User: The target is copper resistance protein NlpE from Emticicia.

Target sequence: MKNTMLILILSFAYFVAYSQKGGVENEPYSTTSSKPFPSGKDVYGIFEGRGACQELAAVLKREVSADCYKTKWSLYLYQNPDTQAPATYVLEGSFYRQAIRKGNWRMTKGTKSDPDDIVFELEADNQQTIYLMKGDDNVLFFLDNDKNILTGNEHFNYTLNRVQKKLVE

Starting nanobody sequence: QVQLQESGGGLVQAGGSLRLSCKASGITFSDSNMTWYRQAPGKERELVALISSSGFTFTVDSVKGRFTISRDNVQNTVYLEMNNLKPEDTAVYYCNAFDLGSDGEYWGQGTQVTVSS

The two are predicted to dock like this:
Amino acid sequence: MKNTMLILILSFAYFVAYSQKGGVENEPYSTTSSKPFPSGKDVYGIFEGRGACQELAAVLKREVSADCYKTKWSLYLYQNPDTQAPATYVLEGSFYRQAIRKGNWRMTKGTKSDPDDIVFELEADNQQTIYLMKGDDNVLFFLDNDKNILTGNEHFNYTLNRVQKKLVE
Amino acid sequence: QVQLQESGGGLVQAGGSLRLSCKASGITFSDSNMTWYRQAPGKERELVALISSSGFTFTVDSVKGRFTISRDNVQNTVYLEMNNLKPEDTAVYYCNAFDLGSDGEYWGQGTQVTVSS
Repeated sequence: MKNTMLILILSFAYFVAYSQKGGVENEPYSTTSSKPFPSGKDVYGIFEGRGACQELAAVLKREVSADCYKTKWSLYLYQNPDTQAPATYVLEGSFYRQAIRKGNWRMTKGTKSDPDDIVFELEADNQQTIYLMKGDDNVLFFLDNDKNILTGNEHFNYTLNRVQKKLVE
Repeated sequence: QVQLQESGGGLVQAGGSLRLSCKASGITFSDSNMTWYRQAPGKERELVALISSSGFTFTVDSVKGRFTISRDNVQNTVYLEMNNLKPEDTAVYYCNAFDLGSDGEYWGQGTQVTVSS
């Protein structure tokens, strides 16, 4: 295997970038190790999660490569610091690496299972609205366009989990 | 090293009960969202129940009222109490952790639950 040593080097850098710290390849767009999460009263929360690429692409009415198998998302939810009313959001990651998804979000009520569930609606111009059920302050669940909870597939769970980075390195 | 170790699976008659455990090490357990998944033969893995770091619980409709998730932050263990088991509950049950402090996601190896009719 002529690429064994290169694979090891790339695998090491790959692990470092995923596990955080020593992310050297992230210098101009440094890995998360050099870019702290936003904080303050205007931040409702920051969430990360994964999902099955083909299923989420279908929900969002997007075309994706046949070999896309997982998504990785970072969701930034902002609020009015005085009223705590929902304001803007930023969604980065799979589907949005070239054009970060931005817009307004709001809280509504009702999933297919329970009319009292709190639902976050993430709007963006000319794009399918993303629906999330609020579990609590620490977890959100992906919903399909009929507001059914996406419960997972062979490898992925459809949750977004709050990220609590207080210290970076 | 992060480890999630499931236990408590086995063979049980329909209508019976089992309690699954998942003991975690190498994560900040009290600051982790813990989830049980299952995968039946020939089916996709599906979420069964979640308990957040703050104690919020969610259970899918197919097992609501029969399965209960709980956690013990002293023992670093999440539980799935399964009652009134049915043959369609037969699956490998997997523990999943998301460590909110480190942003790490981890899976256990799974434990088999078989419900005979």

All structures and binding effects here are computed and would need confirming by experiment.

Numbering each chain sequentially, what does S52N in the nanobody's CDR2 do?

Expert: S52N is predicted to destabilize the complex severely. In the starting design, our reference, S52 hydrogen-bonds to the target's D136, whereas the candidate has no reliable binding pose. Asparagine can also form hydrogen bonds, but may be too long for this spot.

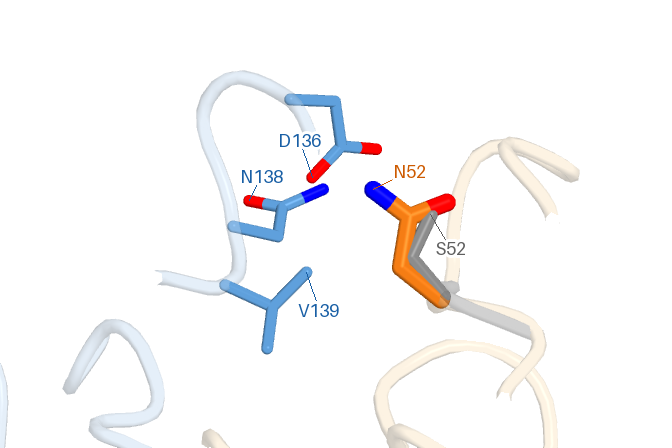
S52N overlaid on the earlier pose near D136, N138 and V139, with the old side chain gray, the new one orange and target residues blue. Here and below, any dashes link polar atoms that lie close in one sampled model; the text counts only contacts that most of the models share.

User: What about L100F in CDR3?

Expert: It underperforms in silico. L100 rests against the target's N138, N161, R162 and Q164, and shares a backbone hydrogen bond with Q164. With phenylalanine the placement becomes uncertain, perhaps because a rigid ring fits this surface less well.

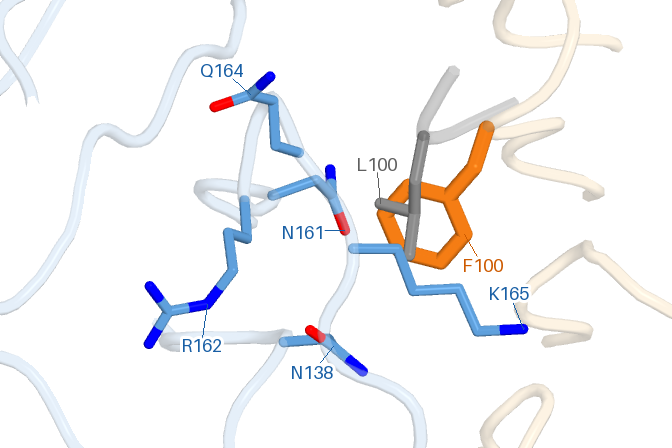
L100F with the target's N138, N161, R162, Q164 and K165.

User: How does F56V in CDR2 fare?

Expert: This mutation is computed to be highly unfavorable. The F56 ring covers the target's G135, D136, V139 and F141, and no dependable pose emerges with valine. Although still hydrophobic, valine is probably too small to span that patch.

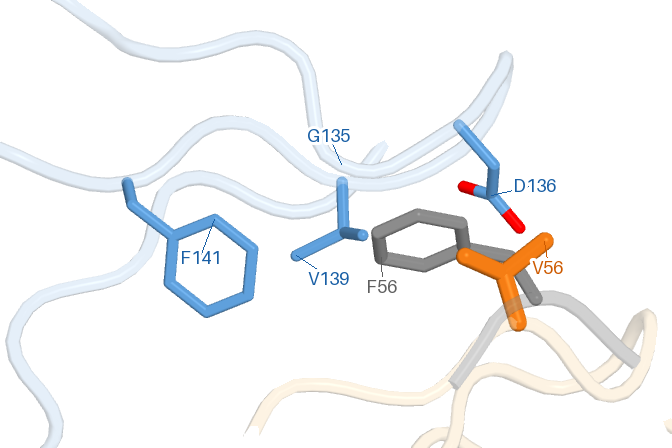
F56V beside target residues G135, D136, V139 and F141.

User: And E105N in CDR3?

Expert: E105N is predicted to weaken binding. E105 forms a salt bridge with the target's R50 and a hydrogen bond with N157. The candidate cannot be placed with confidence, plausibly because asparagine lacks both the charge and the reach to pair with arginine.

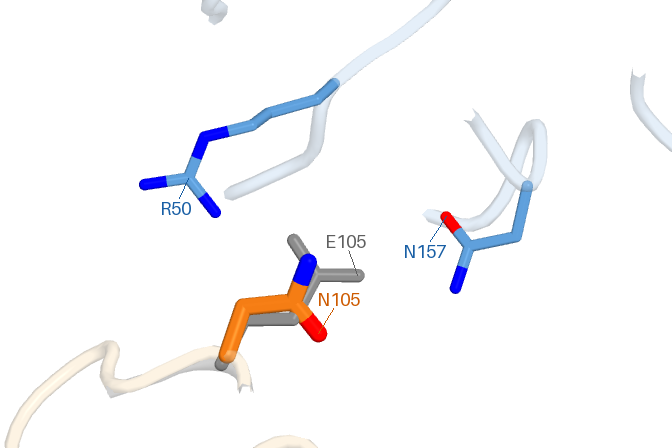
E105N superimposed on the earlier pose, with the target's R50 and N157.

User: What happens with F58H in CDR2?

Expert: The candidate underperforms in silico. F58 lies against the target's F141 and I149, while the histidine version has no well-defined pose. A smaller, more polar ring is likely a poorer partner for these hydrophobic side chains.

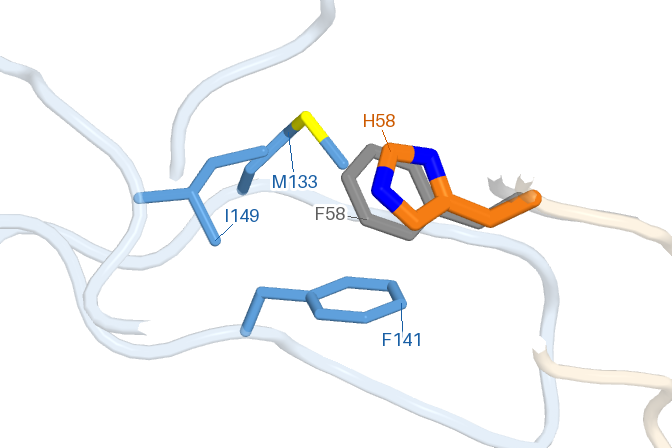
F58H among target residues M133, F141 and I149.

User: What does D103G in CDR3 do?

Expert: D103G is predicted to strengthen binding greatly, and becomes the new reference. D103 packs against the target's V163 but also brings its negative charge close to E48. Glycine only grazes both, and the nanobody repositions. Relief of that repulsion is a likely contributor, and glycine may also give the loop room to settle.

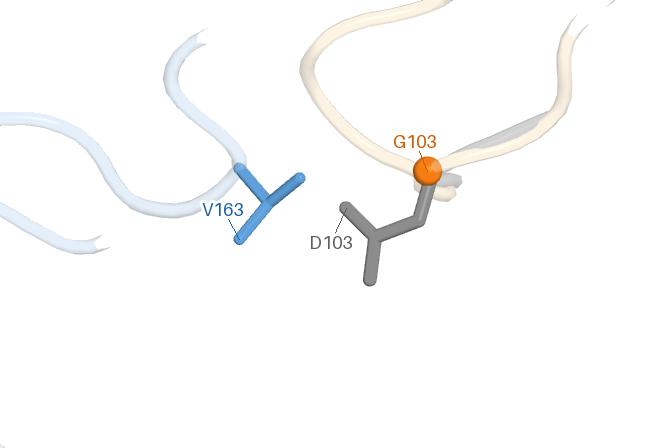
D103G near the target's V163, with the old binder overlaid on the new pose.

User: On that background, how does L100Y in CDR3 do?

Expert: It is computed to be strongly unfavorable. Leucine here contacts the target's N138, N161 and R162. In a shifted pose, tyrosine keeps N138 and R162 and reaches Q164 and K165, but leaves N161. Together with L100F, this suggests that an aromatic ring cannot nestle where leucine does.

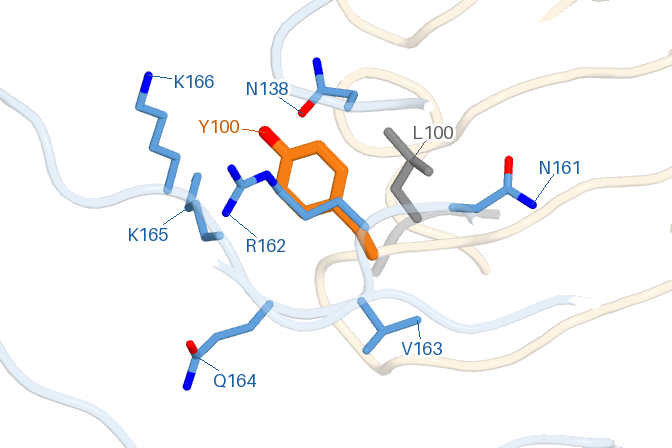
L100Y with the target's N138 and the stretch from N161 to K166.

User: What about L50Y in CDR2?

Expert: L50Y is predicted to destabilize the complex substantially. The nanobody's L50 sits against the target's V139 and F141, and tyrosine leaves the candidate without a credible pose. The site may depend on leucine's shape, with little space for a large, polar-tipped ring.

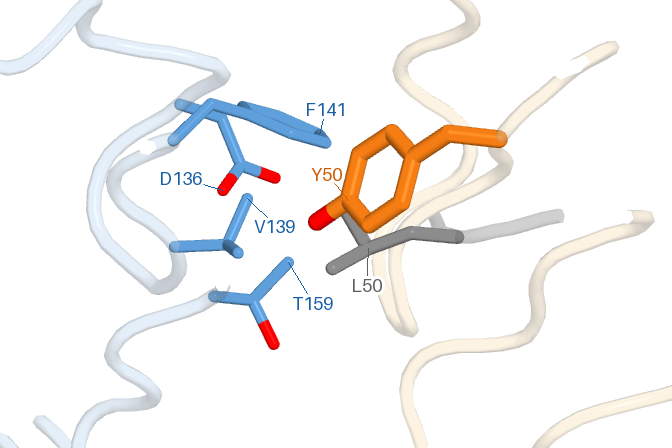
L50Y alongside the target's D136, V139, F141 and T159.

User: How does D31E in CDR1 compare?

Expert: It outperforms the reference in silico and replaces it. D31 has a salt bridge with the target's R162, whereas the longer E31 merely brushes Q164. The pose changes, and the nanobody's W107 gains a backbone hydrogen bond to the target's N26. Losing a salt bridge does not explain an improvement, so the benefit may lie in the repositioning.

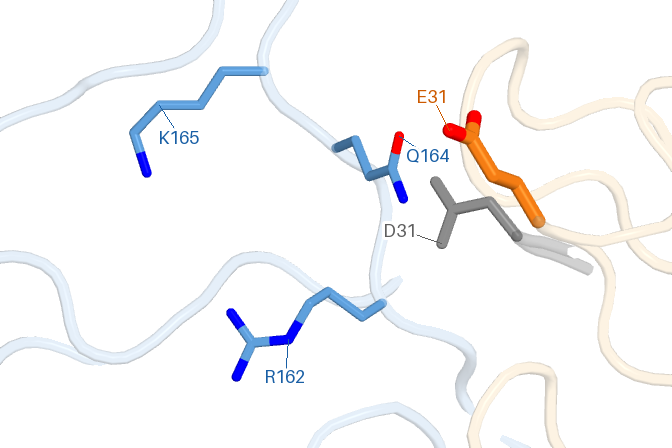
D31E near target residues R162, Q164 and K165.

User: And G101I in CDR3?

Expert: G101I is predicted to stabilize the complex, so it joins D103G and D31E in the reference. Glycine skims the target's Q164 and K166, and isoleucine adds only a light touch on K165. As the pose adjusts, the nanobody's E46 meets the target's H155, and its S54 hydrogen-bonds to D136. The gain may come from these distant contacts, possibly because a side chain restrains the loop.

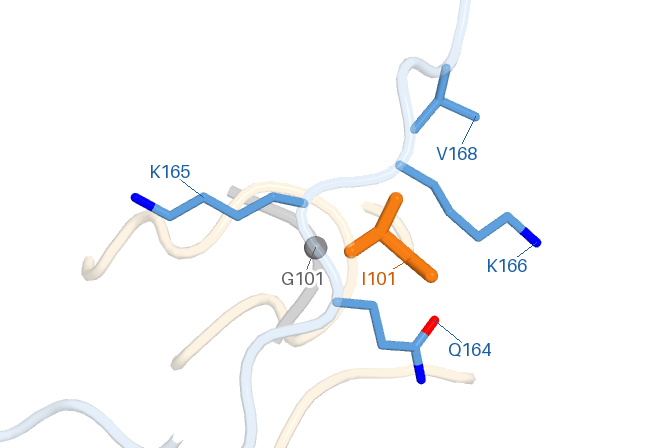
G101I with the target's Q164, K165, K166 and V168.

User: What does S102D, next along CDR3, do?

Expert: It is computed to be about neutral, and the reference stays. S102 has no consistent partner, and aspartate makes only glancing contact with the target's Y29 and V163. With some movement, the nanobody's F58 gains the target's M133 while E46 loses H155. The position seems peripheral enough to accept a charge.

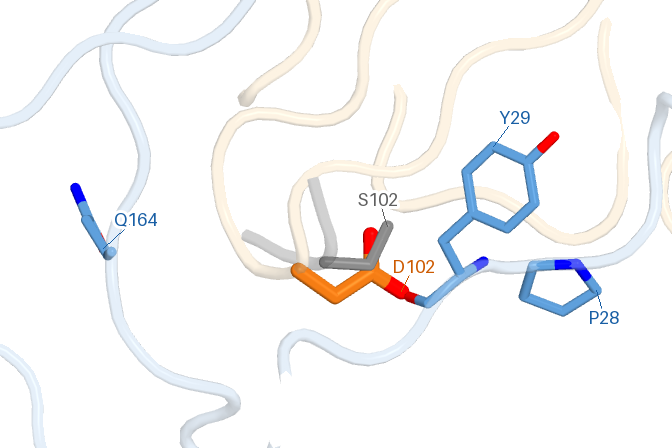
S102D near the target's P28, Y29 and Q164, with the old binder placed on the new pose.

User: How about N33T in CDR1?

Expert: N33T is predicted to weaken binding sharply. N33 hydrogen-bonds to both the target's N161 and the backbone of N138. Threonine retains only the bond to N161, and the pose moves. The asparagine amide, both donor and acceptor, appears to bridge these sites in a way a short hydroxyl side chain cannot.

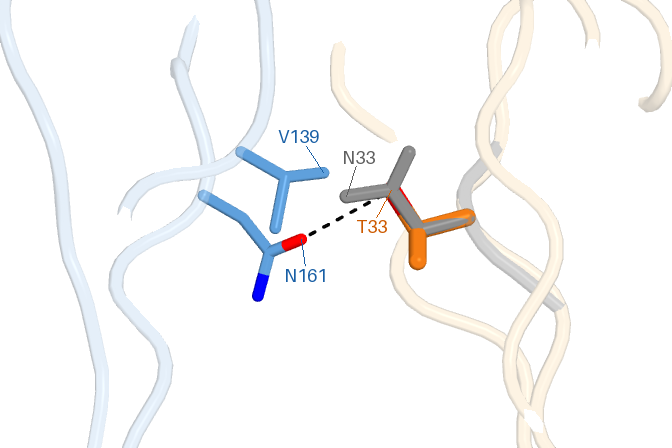
N33T with the target's V139 and N161, the old binder overlaid on the new pose.

User: What happens with G103V in CDR3?

Expert: The candidate underperforms by a wide margin in silico. Where glycine hardly meets the target's E48 and V163, valine presses against both, along with K165. The nanobody shifts, its Y106 reaching the target's E27 and its E46 leaving H155. Valine is uncharged, so avoiding repulsion seems insufficient here: a side chain may itself disturb the loop's fit.

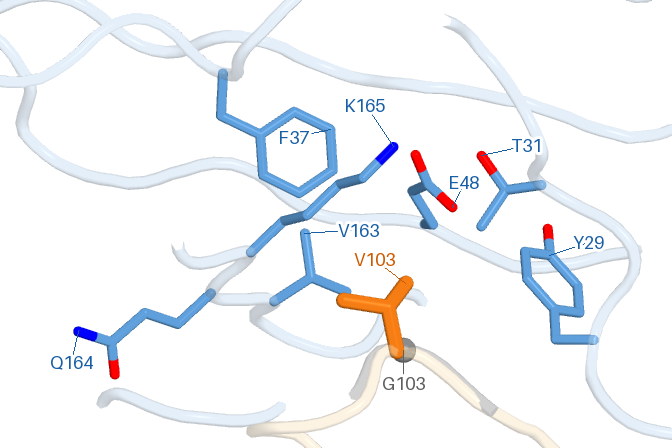
G103V amid target residues including E48, V163 and K165, with the old binder superimposed on the new pose.

User: And L50I in CDR2?

Expert: This mutation is computed to be unfavorable. In the current reference L50 contacts the target's V139, while isoleucine contacts F141 instead. The altered pose gains a hydrogen bond from the nanobody's Y37 to N157, but E46, S54 and F98 lose their contacts with the target's H155, D136 and E48, respectively. Since the two side chains match in size, shape probably matters, as L50Y also suggests.

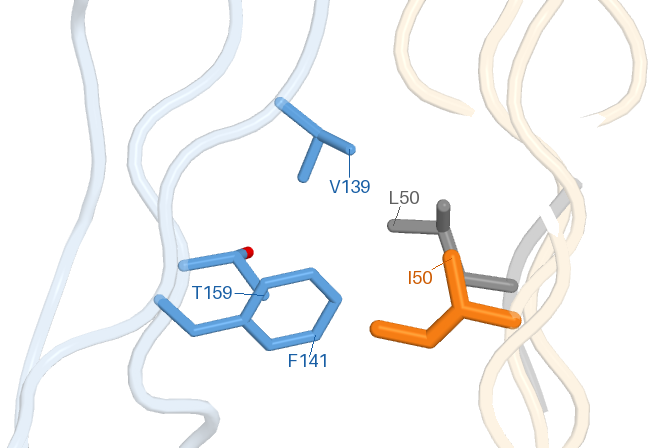
L50I beside the target's V139, F141 and T159.

User: How does I101Q in CDR3 fare?

Expert: I101Q is predicted to leave binding essentially unchanged, so isoleucine is kept. The pose moves, and glutamine still lightly touches the target's Q164 and K165, though no longer K166. A polar side chain doing about as well argues against hydrophobic packing as the source of isoleucine's advantage over glycine.

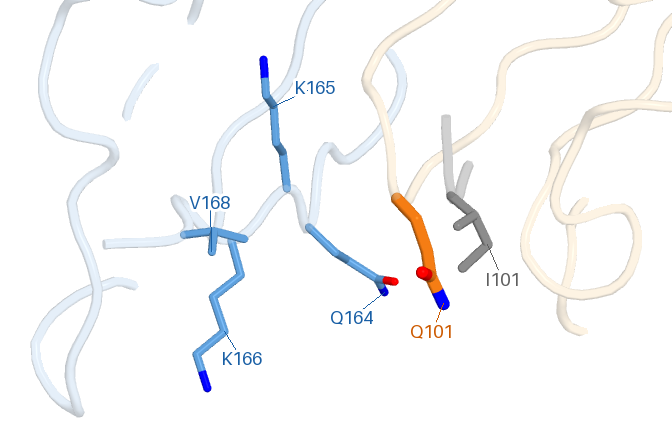
I101Q near target residues Q164, K165, K166 and V168.

User: What about G103I in CDR3?

Expert: It is predicted to destabilize the complex. Glycine's faint contacts with the target's E48 and V163 become firm packing, extending to Y29 and F37. In the shifted pose, the nanobody's F98 also reaches Y29, while E46 again loses H155. The extra aromatic contacts might explain why isoleucine costs less than valine, but the loop still seems to fit best without a side chain here.

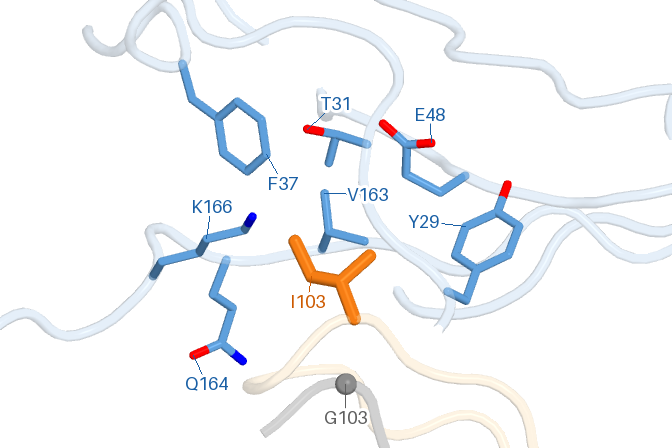
G103I among target residues including Y29, F37, E48 and V163.

User: What does S53K in CDR2 do?

Expert: S53K performs on a par with the reference in silico and is not retained. Serine hydrogen-bonds to the target's N138, whereas lysine packs against it. The pose adjusts, with the nanobody's F58 gaining the target's M133 and S54 losing its bond to D136. These exchanges may roughly cancel.

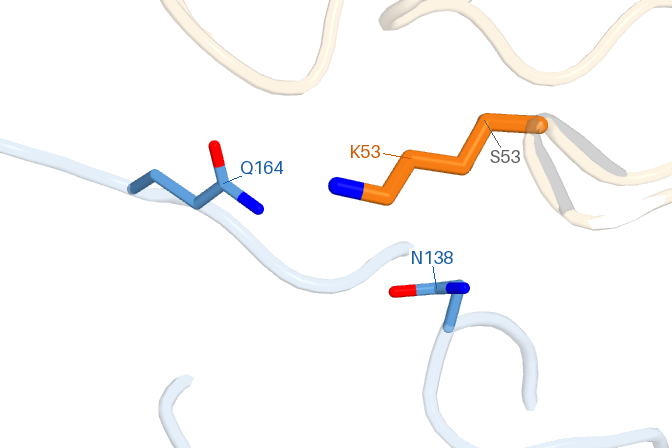
S53K with the target's N138 and Q164, the old binder laid over the new pose.

User: And S52G in CDR2?

Expert: S52G is computed to be very unfavorable. Glycine gives up serine's hydrogen bond to the target's D136 and scarcely touches that residue. The pose shifts, and the nanobody's E46 loses the target's H155. Alongside S52N, this points to a need for a small side chain with a well-placed hydroxyl.

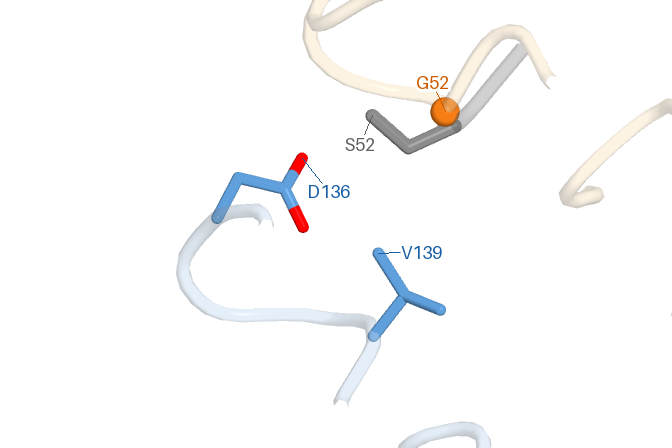
S52G next to the target's D136 and V139.

User: Which design comes out best overall?

Expert: The nanobody carrying D31E, G101I and D103G. It far outperforms the starting design in silico, and its interface is predicted with confidence.

Final sequence: QVQLQESGGGLVQAGGSLRLSCKASGITFSESNMTWYRQAPGKERELVALISSSGFTFTVDSVKGRFTISRDNVQNTVYLEMNNLKPEDTAVYYCNAFDLISGGEYWGQGTQVTVSS

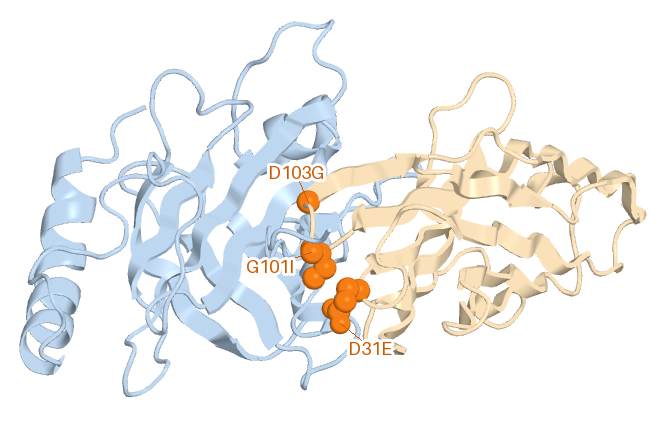
The whole final complex, with the target pale blue, the binder pale orange and side chains that differ from the start as orange spheres.

User: So what does this target want from a binder?

Expert: The predictions favor well-fitted hydrophobic side chains over the target's V139, F141 and I149, supplied by the nanobody's L50, F56 and F58. They also favor leucine at 100, lying against the target's N138, N161 and R162 with a backbone hydrogen bond to Q164.

The preferred polar anchors on the nanobody are S52 for the target's D136, N33 for N161 and the N138 backbone, and an acidic E105 for R50. Glycine is favored at 103, facing the target's E48 and V163. Glutamate does better than aspartate at 31, and position 101 suits isoleucine or glutamine, though neither position makes close contact. Positions 53 and 102 tolerate the charged replacements tried.

The predictions argue against aromatic rings at 50 or 100, isoleucine at 50, a small side chain at 56, a polar ring at 58, and changes to the polar anchors. At 103 they disfavor both a negative charge and branched bulk, even when that bulk adds contacts.